The target was a dienelactone hydrolase family protein from Burkholderiales.

Target sequence: MKIIIATDIHGVNQQLRALFQDFGNEVTFLSPWHGDGSPYDNEQEAVAAFQADHGMEKYQQQIANEAGNAPTILIGFSVGATALWLYTASEQCHPQSRAHLYYGSRIRDHQHRIPRCQTKVVFAEHEASFQPADIVANITHVHVECSIIAGTHHGFMNPRSPNFREELARREVKYLSSLIQ

Starting minibinder sequence: QRLKDIKDEEAREAARAQIIEQIRALFPEWMKAKQAVADTEPGSPAGRRNRREFEFIQGILLSLVAEYLH

The predicted pose of the binder on its target:
Amino acid sequence: MKIIIATDIHGVNQQLRALFQDFGNEVTFLSPWHGDGSPYDNEQEAVAAFQADHGMEKYQQQIANEAGNAPTILIGFSVGATALWLYTASEQCHPQSRAHLYYGSRIRDHQHRIPRCQTKVVFAEHEASFQPADIVANITHVHVECSIIAGTHHGFMNPRSPNFREELARREVKYLSSLIQ
Amino acid sequence: QRLKDIKDEEAREAARAQIIEQIRALFPEWMKAKQAVADTEPGSPAGRRNRREFEFIQGILLSLVAEYLH
């Protein structure tokens, strides 16, 4: 089964590839940028550039192009998770796909969208801009499971984040790896 | 509660769209100002003027990004 990993605003890096090394050759890492990583000096500049270039719409279309007509395992982080949320609610999403969305903070702006496939949304407990529990309470579709991992901050799956939780991230990756079978 | 949620989401969407449009309008000016600093001698009158303009535009851009993220 095809596997797409939609990365955060920082894009793809070698530590992230290493975290998912057991997924084999069927995995594709997507970056919101032309290259693997962000060409900007900091997160704020990258966010500004992303928005200036219609980045969310382009990322959603990039996901759709990569998935094609095939059932796909969809894994996303932060802005990638939000792009996948929007993709899964579109006509382009295969109903037998499965989505696993980590700390997609801007999903809160699109709560009324209905994914077309089985979807698991995982929030960090501590978010600066909103209370994840409020979003979990609002998303009530039977095919969408929402959860919050206690003791975590935004970016807990990203090896380059100061919030990285290595043991937790490896546990989540092991769980995700079990879905390939 | 459903009707209130829809209106709240629509209001957030409208506010977010306005911030994004402001970022979109400002970003080319930010890029131009950044290049002007790079193209001038830092200690020259032109260089000091360009740095002041860049810092002003950057302050506005970072404020818009912070508002968007919040």

All structures and binding outcomes below were computed, not measured.

The first step swapped binder Arg24, in helix 1, to Glu. The arginine had rested against target Ala52 and His54, hydrogen-bonding to His54 and the backbone of Gln51. Versus the starting design, the variant was predicted to bind far worse. It could not be placed reliably on the target, perhaps because glutamate cannot donate hydrogen bonds as arginine does. The starting design remained the incumbent.

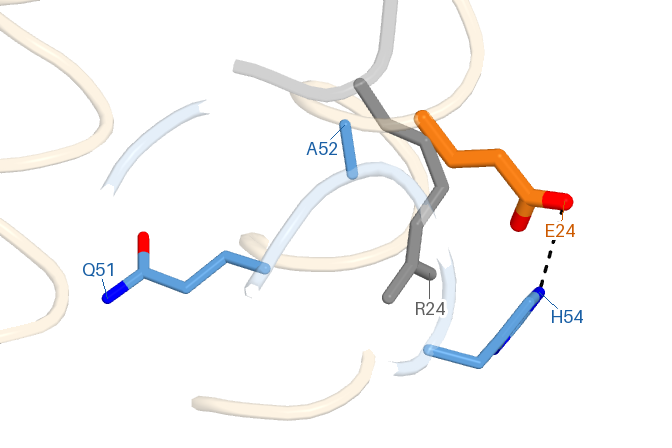
Binder Arg24 to Glu, with the old side chain in gray, the new one in orange and target Gln51, Ala52 and His54 in blue. The close-ups each come from a single predicted structure, whose polar contacts are dashed; the text counts only contacts that most of the models share.

The second step combined Ile23 to Tyr with Phe27 to Trp in helix 1. Ile23 had touched target Ala48, while Phe27 had covered Ala48, Ala49 and Ala52. The predictions pointed to a large loss in affinity. No dependable binding arrangement emerged. Larger rings may have crowded this alanine-rich helix face, although neither swap could be blamed individually.

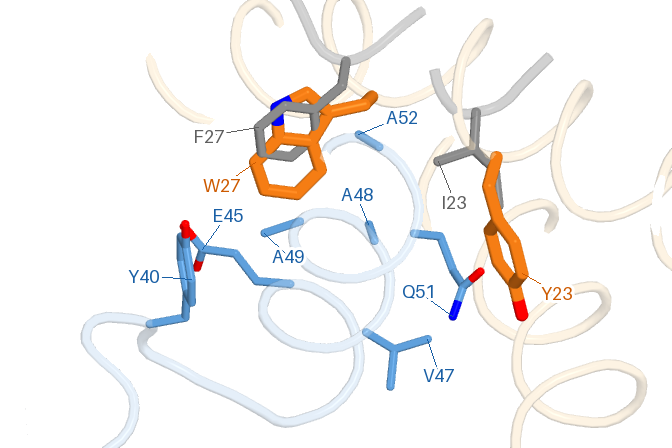
Binder Ile23 to Tyr and Phe27 to Trp, with target residues including Ala48, Ala49 and Ala52.

The third step changed Arg24 to Ser, replacing the side chain that reached target Gln51, Ala52 and His54. In predicted binding, the advantage went to the incumbent by a wide margin. The variant's position on the target was uncertain. Serine can donate a hydrogen bond, but was probably too short to span the gap.

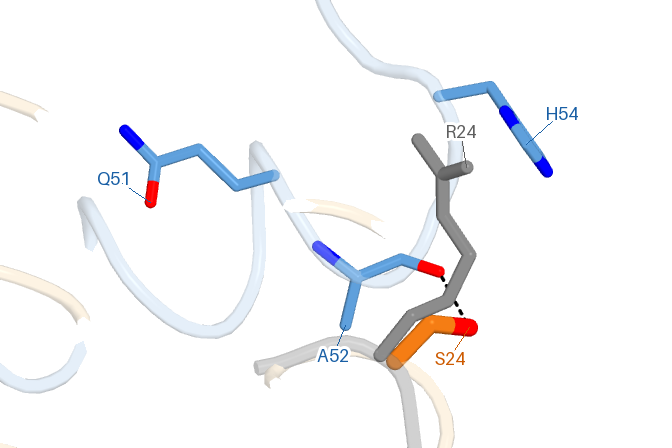
Binder Arg24 to Ser, with target Gln51, Ala52 and His54.

The fourth step paired Arg24 to Met with Tyr68 to Leu. Arg24 had bonded to target Gln51 and His54; Tyr68, in helix 2, had lain against target Val47, Gln51 and Arg106, hydrogen-bonding to Gln51 and, through its backbone, to Arg106. Benchmarked against the incumbent, the variant ranked far lower for predicted binding. Its contacts could not be assigned with confidence. Loss of the arginine's polar tip was a plausible cause, given the earlier swaps there, but a contribution from Leu68 was not excluded.

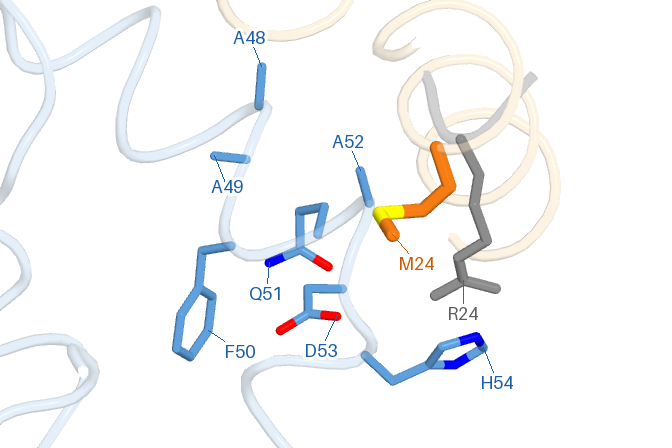
Binder Arg24 to Met, overlaid on the earlier design's pose, with target Ala48 through His54.

The fifth step swapped Phe27 to Ile, removing the ring that lay over target Ala48, Ala49 and Ala52. Versus the incumbent, this variant was expected to bind much more weakly. It gave no convincing complex. Isoleucine kept the position hydrophobic, so the alanine patch appeared to require the particular size and flat shape of phenylalanine.

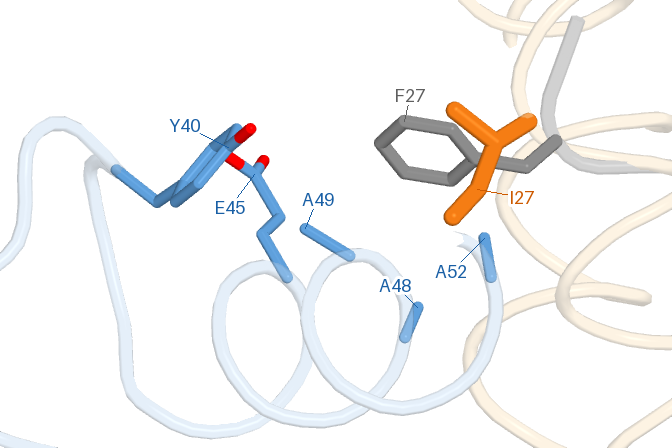
Binder Phe27 to Ile, overlaid on the earlier design's pose, with target Tyr40, Glu45, Ala48, Ala49 and Ala52.

The sixth step changed Glu9, early in helix 1, to Pro. The glutamate had contacted target Asp109, His110 and His112, with hydrogen bonds to His112 and the backbones of His110 and Gln111. The computed result suggested no real difference in affinity, and the swap was not kept. Pro9 made no consistent contact. Binder Phe27 gained packing against target Tyr40, while binder His70 lost its backbone bond to target Arg108. The glutamate's bonds apparently added little, possibly because water competed for them.

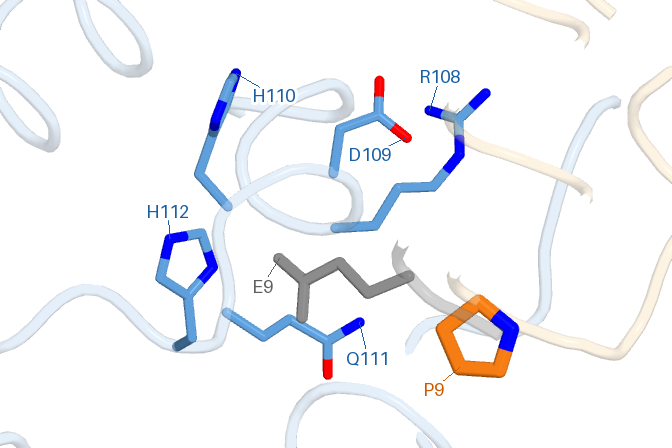
Binder Glu9 to Pro, with target Arg108 through His112.

The seventh step swapped Tyr68 to Val. The tyrosine had packed against target Val47, Gln51 and Arg106 and hydrogen-bonded to Gln51 and Arg106. The predicted advantage in binding went to the variant, which became the incumbent. Val68 only grazed Val47 and Arg106, but binder Arg16 now met Arg106, and binder Leu69 and His70 engaged target Glu43 by packing and hydrogen bonding, respectively. Binder Glu9 lost its hold on target Gln111 and His112. The smaller residue may have let the binder's tail settle more favorably.

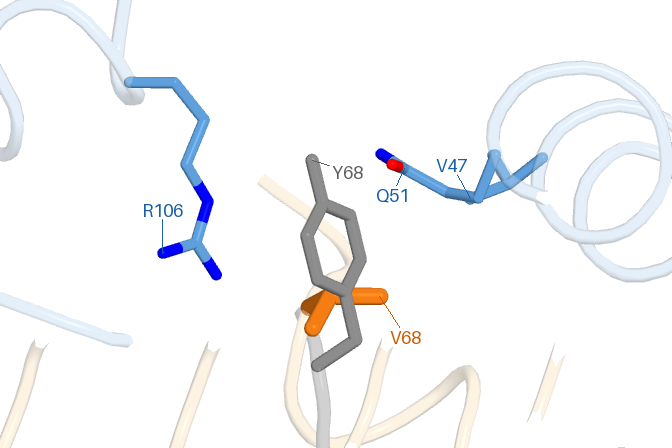
Binder Tyr68 to Val, with target Val47, Gln51 and Arg106.

The eighth step changed Leu62 to Phe in helix 2, where the leucine had touched target Gln44. Benchmarked against the incumbent, the variant ranked higher for modelled binding and was carried forward. Phe62 kept the Gln44 contact and extended to target Glu45. Its broader ring probably covered more of the nonpolar stems of these polar side chains.

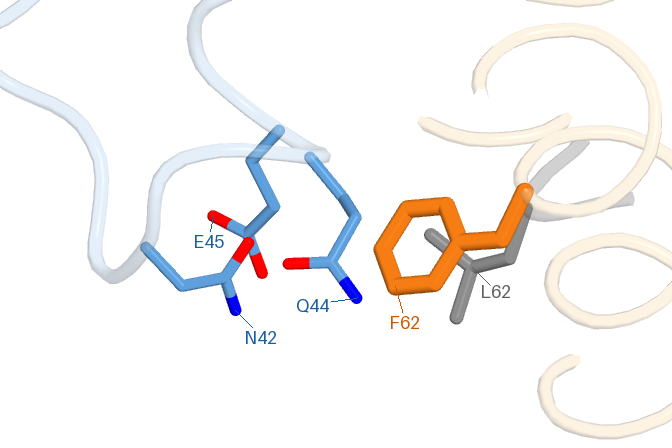
Binder Leu62 to Phe, with target Asn42, Gln44 and Glu45.

The ninth step applied Glu9 to Pro to the design now carrying Val68 and Phe62, in which the glutamate had no persistent target contact. Versus the incumbent, the variant was predicted to bind about equally well and was set aside. Proline also lacked a regular partner, which likely explained the indifference.

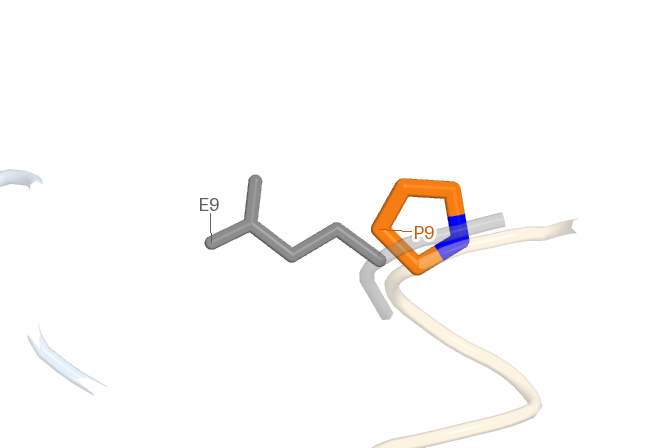
Binder Glu9 to Pro, with no target residue near enough to be drawn.

The tenth step combined Ile20 to Leu in helix 1 with Val65 to Phe in helix 2. Ile20 had contacted target Gln51, and Val65 had sat against target Gln44, Val47 and Ala48. The modelling indicated a steep drop in affinity. No trustworthy placement was obtained. A ring may not have fitted the space occupied by valine, but the altered branching at position 20 could also have mattered.

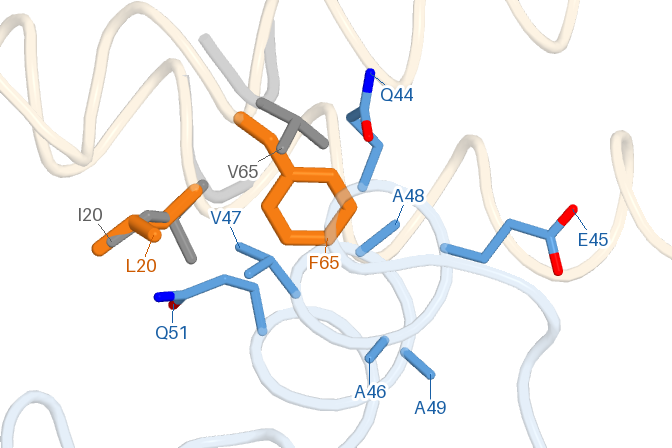
Binder Ile20 to Leu and Val65 to Phe, overlaid on the earlier design's pose, with target Gln44 through Ala49 and Gln51.

The eleventh step joined Glu9 to Pro with Arg16 to Ala, both in helix 1. Glu9 had no stable partner, whereas Arg16 had packed against target Asp109 and formed a salt bridge with it. The predicted binding comparison favored the variant, and both swaps entered the incumbent. Pro9 brushed target Asp109 and Gln111, and Ala16 lightly touched Arg106 and Asp109. Binder Glu13 gained a hydrogen bond to target His110, and binder Arg12 packed against Asp109, though near the like charge of target Arg108. Since Pro9 alone had been neutral, the gain probably required Ala16, alone or in concert with proline. Removing a long, positive side chain near target Arg106 may have helped its neighbors engage.

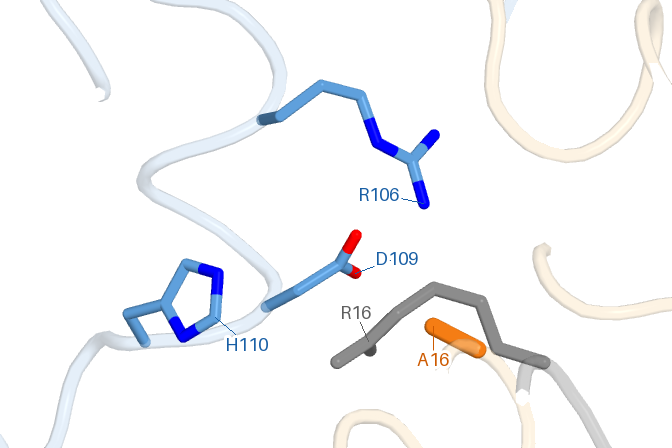
Binder Arg16 to Ala, with target Arg106, Asp109 and His110.

The twelfth step swapped His70, at the binder's C-terminus, to Gln. The histidine had leaned on target Glu43 and His154, hydrogen-bonding to Glu43 and, through its backbone, to Arg108. Benchmarked against the incumbent, the variant ranked lower for predicted binding. Gln70 retained only the backbone bond. Binder Ile23 gained contact with target Gln51, but binder Glu67 lost a backbone bond to target Arg106. The missing ring packing was a likely cause.

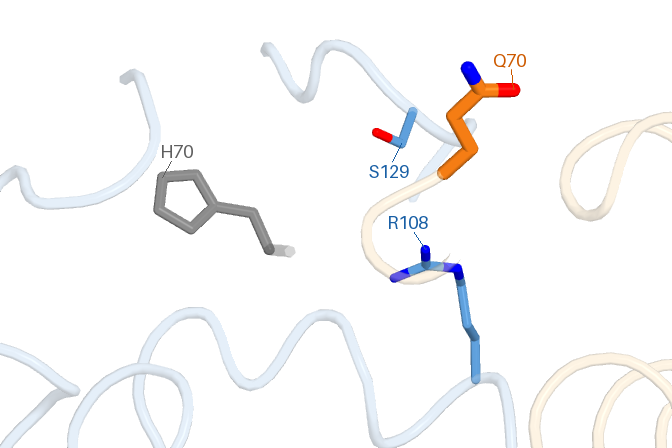
Binder His70 to Gln, with the old binder overlaid on the new pose beside target Arg108 and Ser129.

The thirteenth step changed Leu69 to Ala in the binder's tail, where the leucine had contacted target Glu43 and Val47. Predicted binding was essentially tied, so the incumbent stood. Ala69 still reached Val47, suggesting that the leucine's additional contact with Glu43 was worth little.

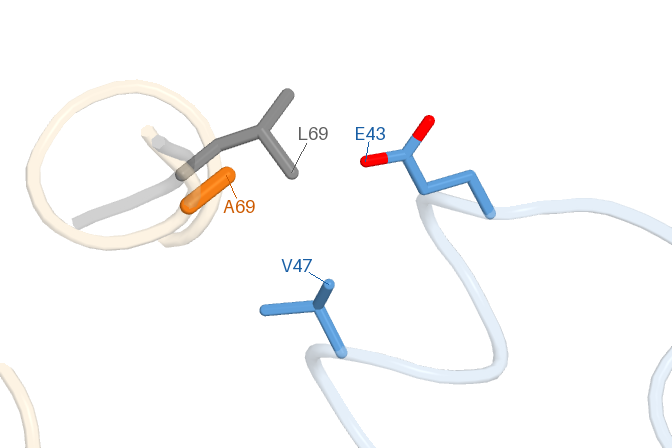
Binder Leu69 to Ala, with target Glu43 and Val47.

The fourteenth step swapped Leu61 to Ala in helix 2, shortening a side chain that touched target Ala48. The calculations implied no appreciable change in affinity, and leucine was retained. Ala61 had no lasting contact, and binder Phe62 lost target Glu45. However, binder Trp30 reached Ala48 and binder Met31 reached Glu45, which may have compensated.

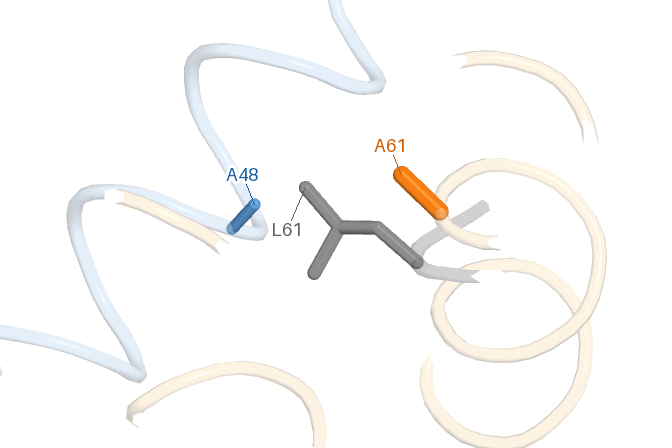
Binder Leu61 to Ala, with target Ala48.

The fifteenth step changed His70 to Phe, replacing the residue that packed against target Glu43 and His154 and bonded to Glu43 and Arg108. The variant held the advantage in predicted binding and became the incumbent. Phe70 kept the packing without the hydrogen bonds. The backbone bond from binder Glu67 moved from target Arg106 to Arg108. Binder Glu13 and Ala16 gained packing against target His112 and Asp109, respectively, while binder Arg12 and Leu69 lost theirs against Asp109 and Glu43. Together with the glutamine result, this suggested that an aromatic ring mattered more here than polarity.

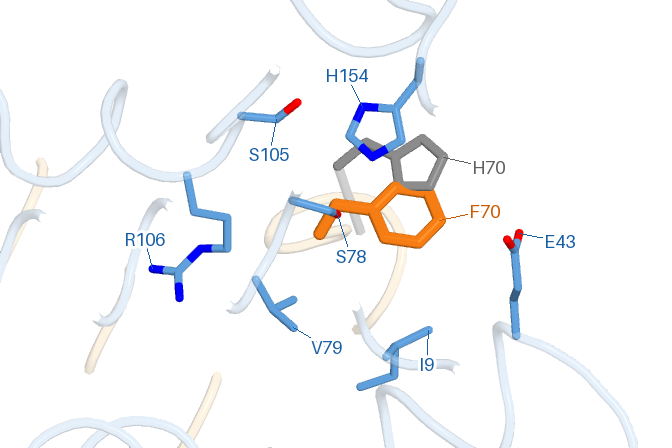
Binder His70 to Phe, with target Ile9, Glu43, Ser78, Val79, Ser105, Arg106 and His154.

The sixteenth step swapped Glu13, in helix 1, to Ser. The glutamate had packed against and hydrogen-bonded to target His110 and His112, and formed a salt bridge with Arg113. Benchmarked against the incumbent, the variant ranked lower for computed binding. Ser13 only skimmed target Asp109. Binder Glu10, Ala16 and Glu67 lost contacts with target His112, Asp109 and Arg108, respectively, although binder Leu69 regained target Glu43. Serine probably lacked the length and charge to hold this target loop.

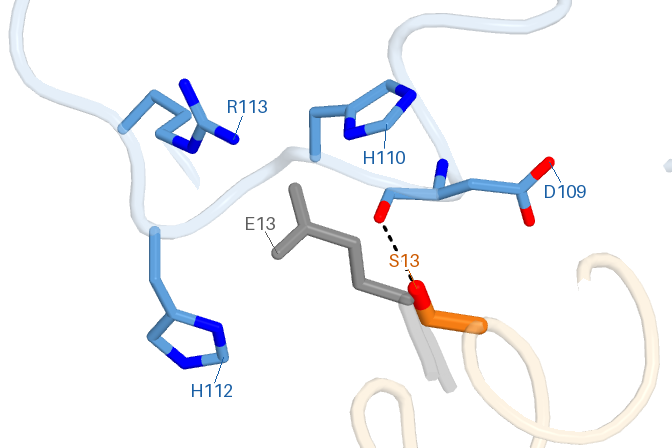
Binder Glu13 to Ser, with target Asp109, His110, His112 and Arg113.

The best design was that of the fifteenth step, carrying Glu9 to Pro, Arg16 to Ala, Leu62 to Phe, Tyr68 to Val and His70 to Phe. It was predicted to bind far better than the start, with a confidently modelled interface.

Final sequence: QRLKDIKDPEAREAAAAQIIEQIRALFPEWMKAKQAVADTEPGSPAGRRNRREFEFIQGILFSLVAEVLF

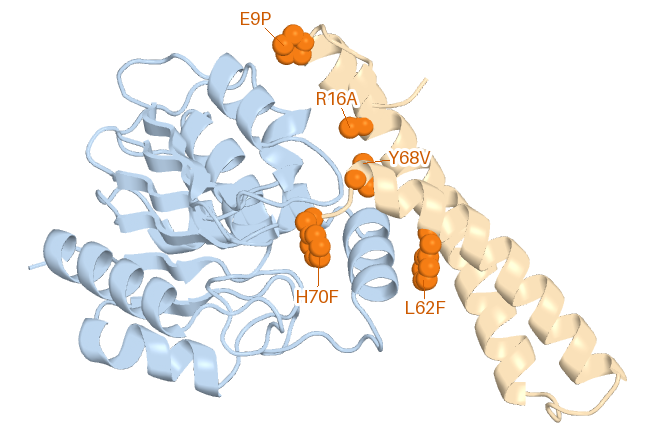
The final complex, with the target in pale blue, the binder in pale orange and side chains that differ from the start as orange spheres.

Overall, the predictions favored a close fit along the target helix around Ala48, with binder Phe27 over the alanine patch and a long hydrogen-bond donor, Arg24, reaching target His54 and the nearby backbone. Binder Ile20, Ile23, Trp30 and Val65 supplied the surrounding packing, and Lys34 paired with target Asp41 and Glu45. The predictions also favored aromatic rings at binder positions 62 and 70, compact residues at 68 and, alongside Pro9, at 16, and glutamate at 13 facing target His110, His112 and Arg113. Binder positions 9, 61 and 69 tolerated the swaps tested. The changes to avoid, on this computed evidence, were replacing Arg24 or Phe27, shortening Glu13 and removing the ring at 70; added bulk at 23 or 65 was also suspect, though tested only in paired swaps.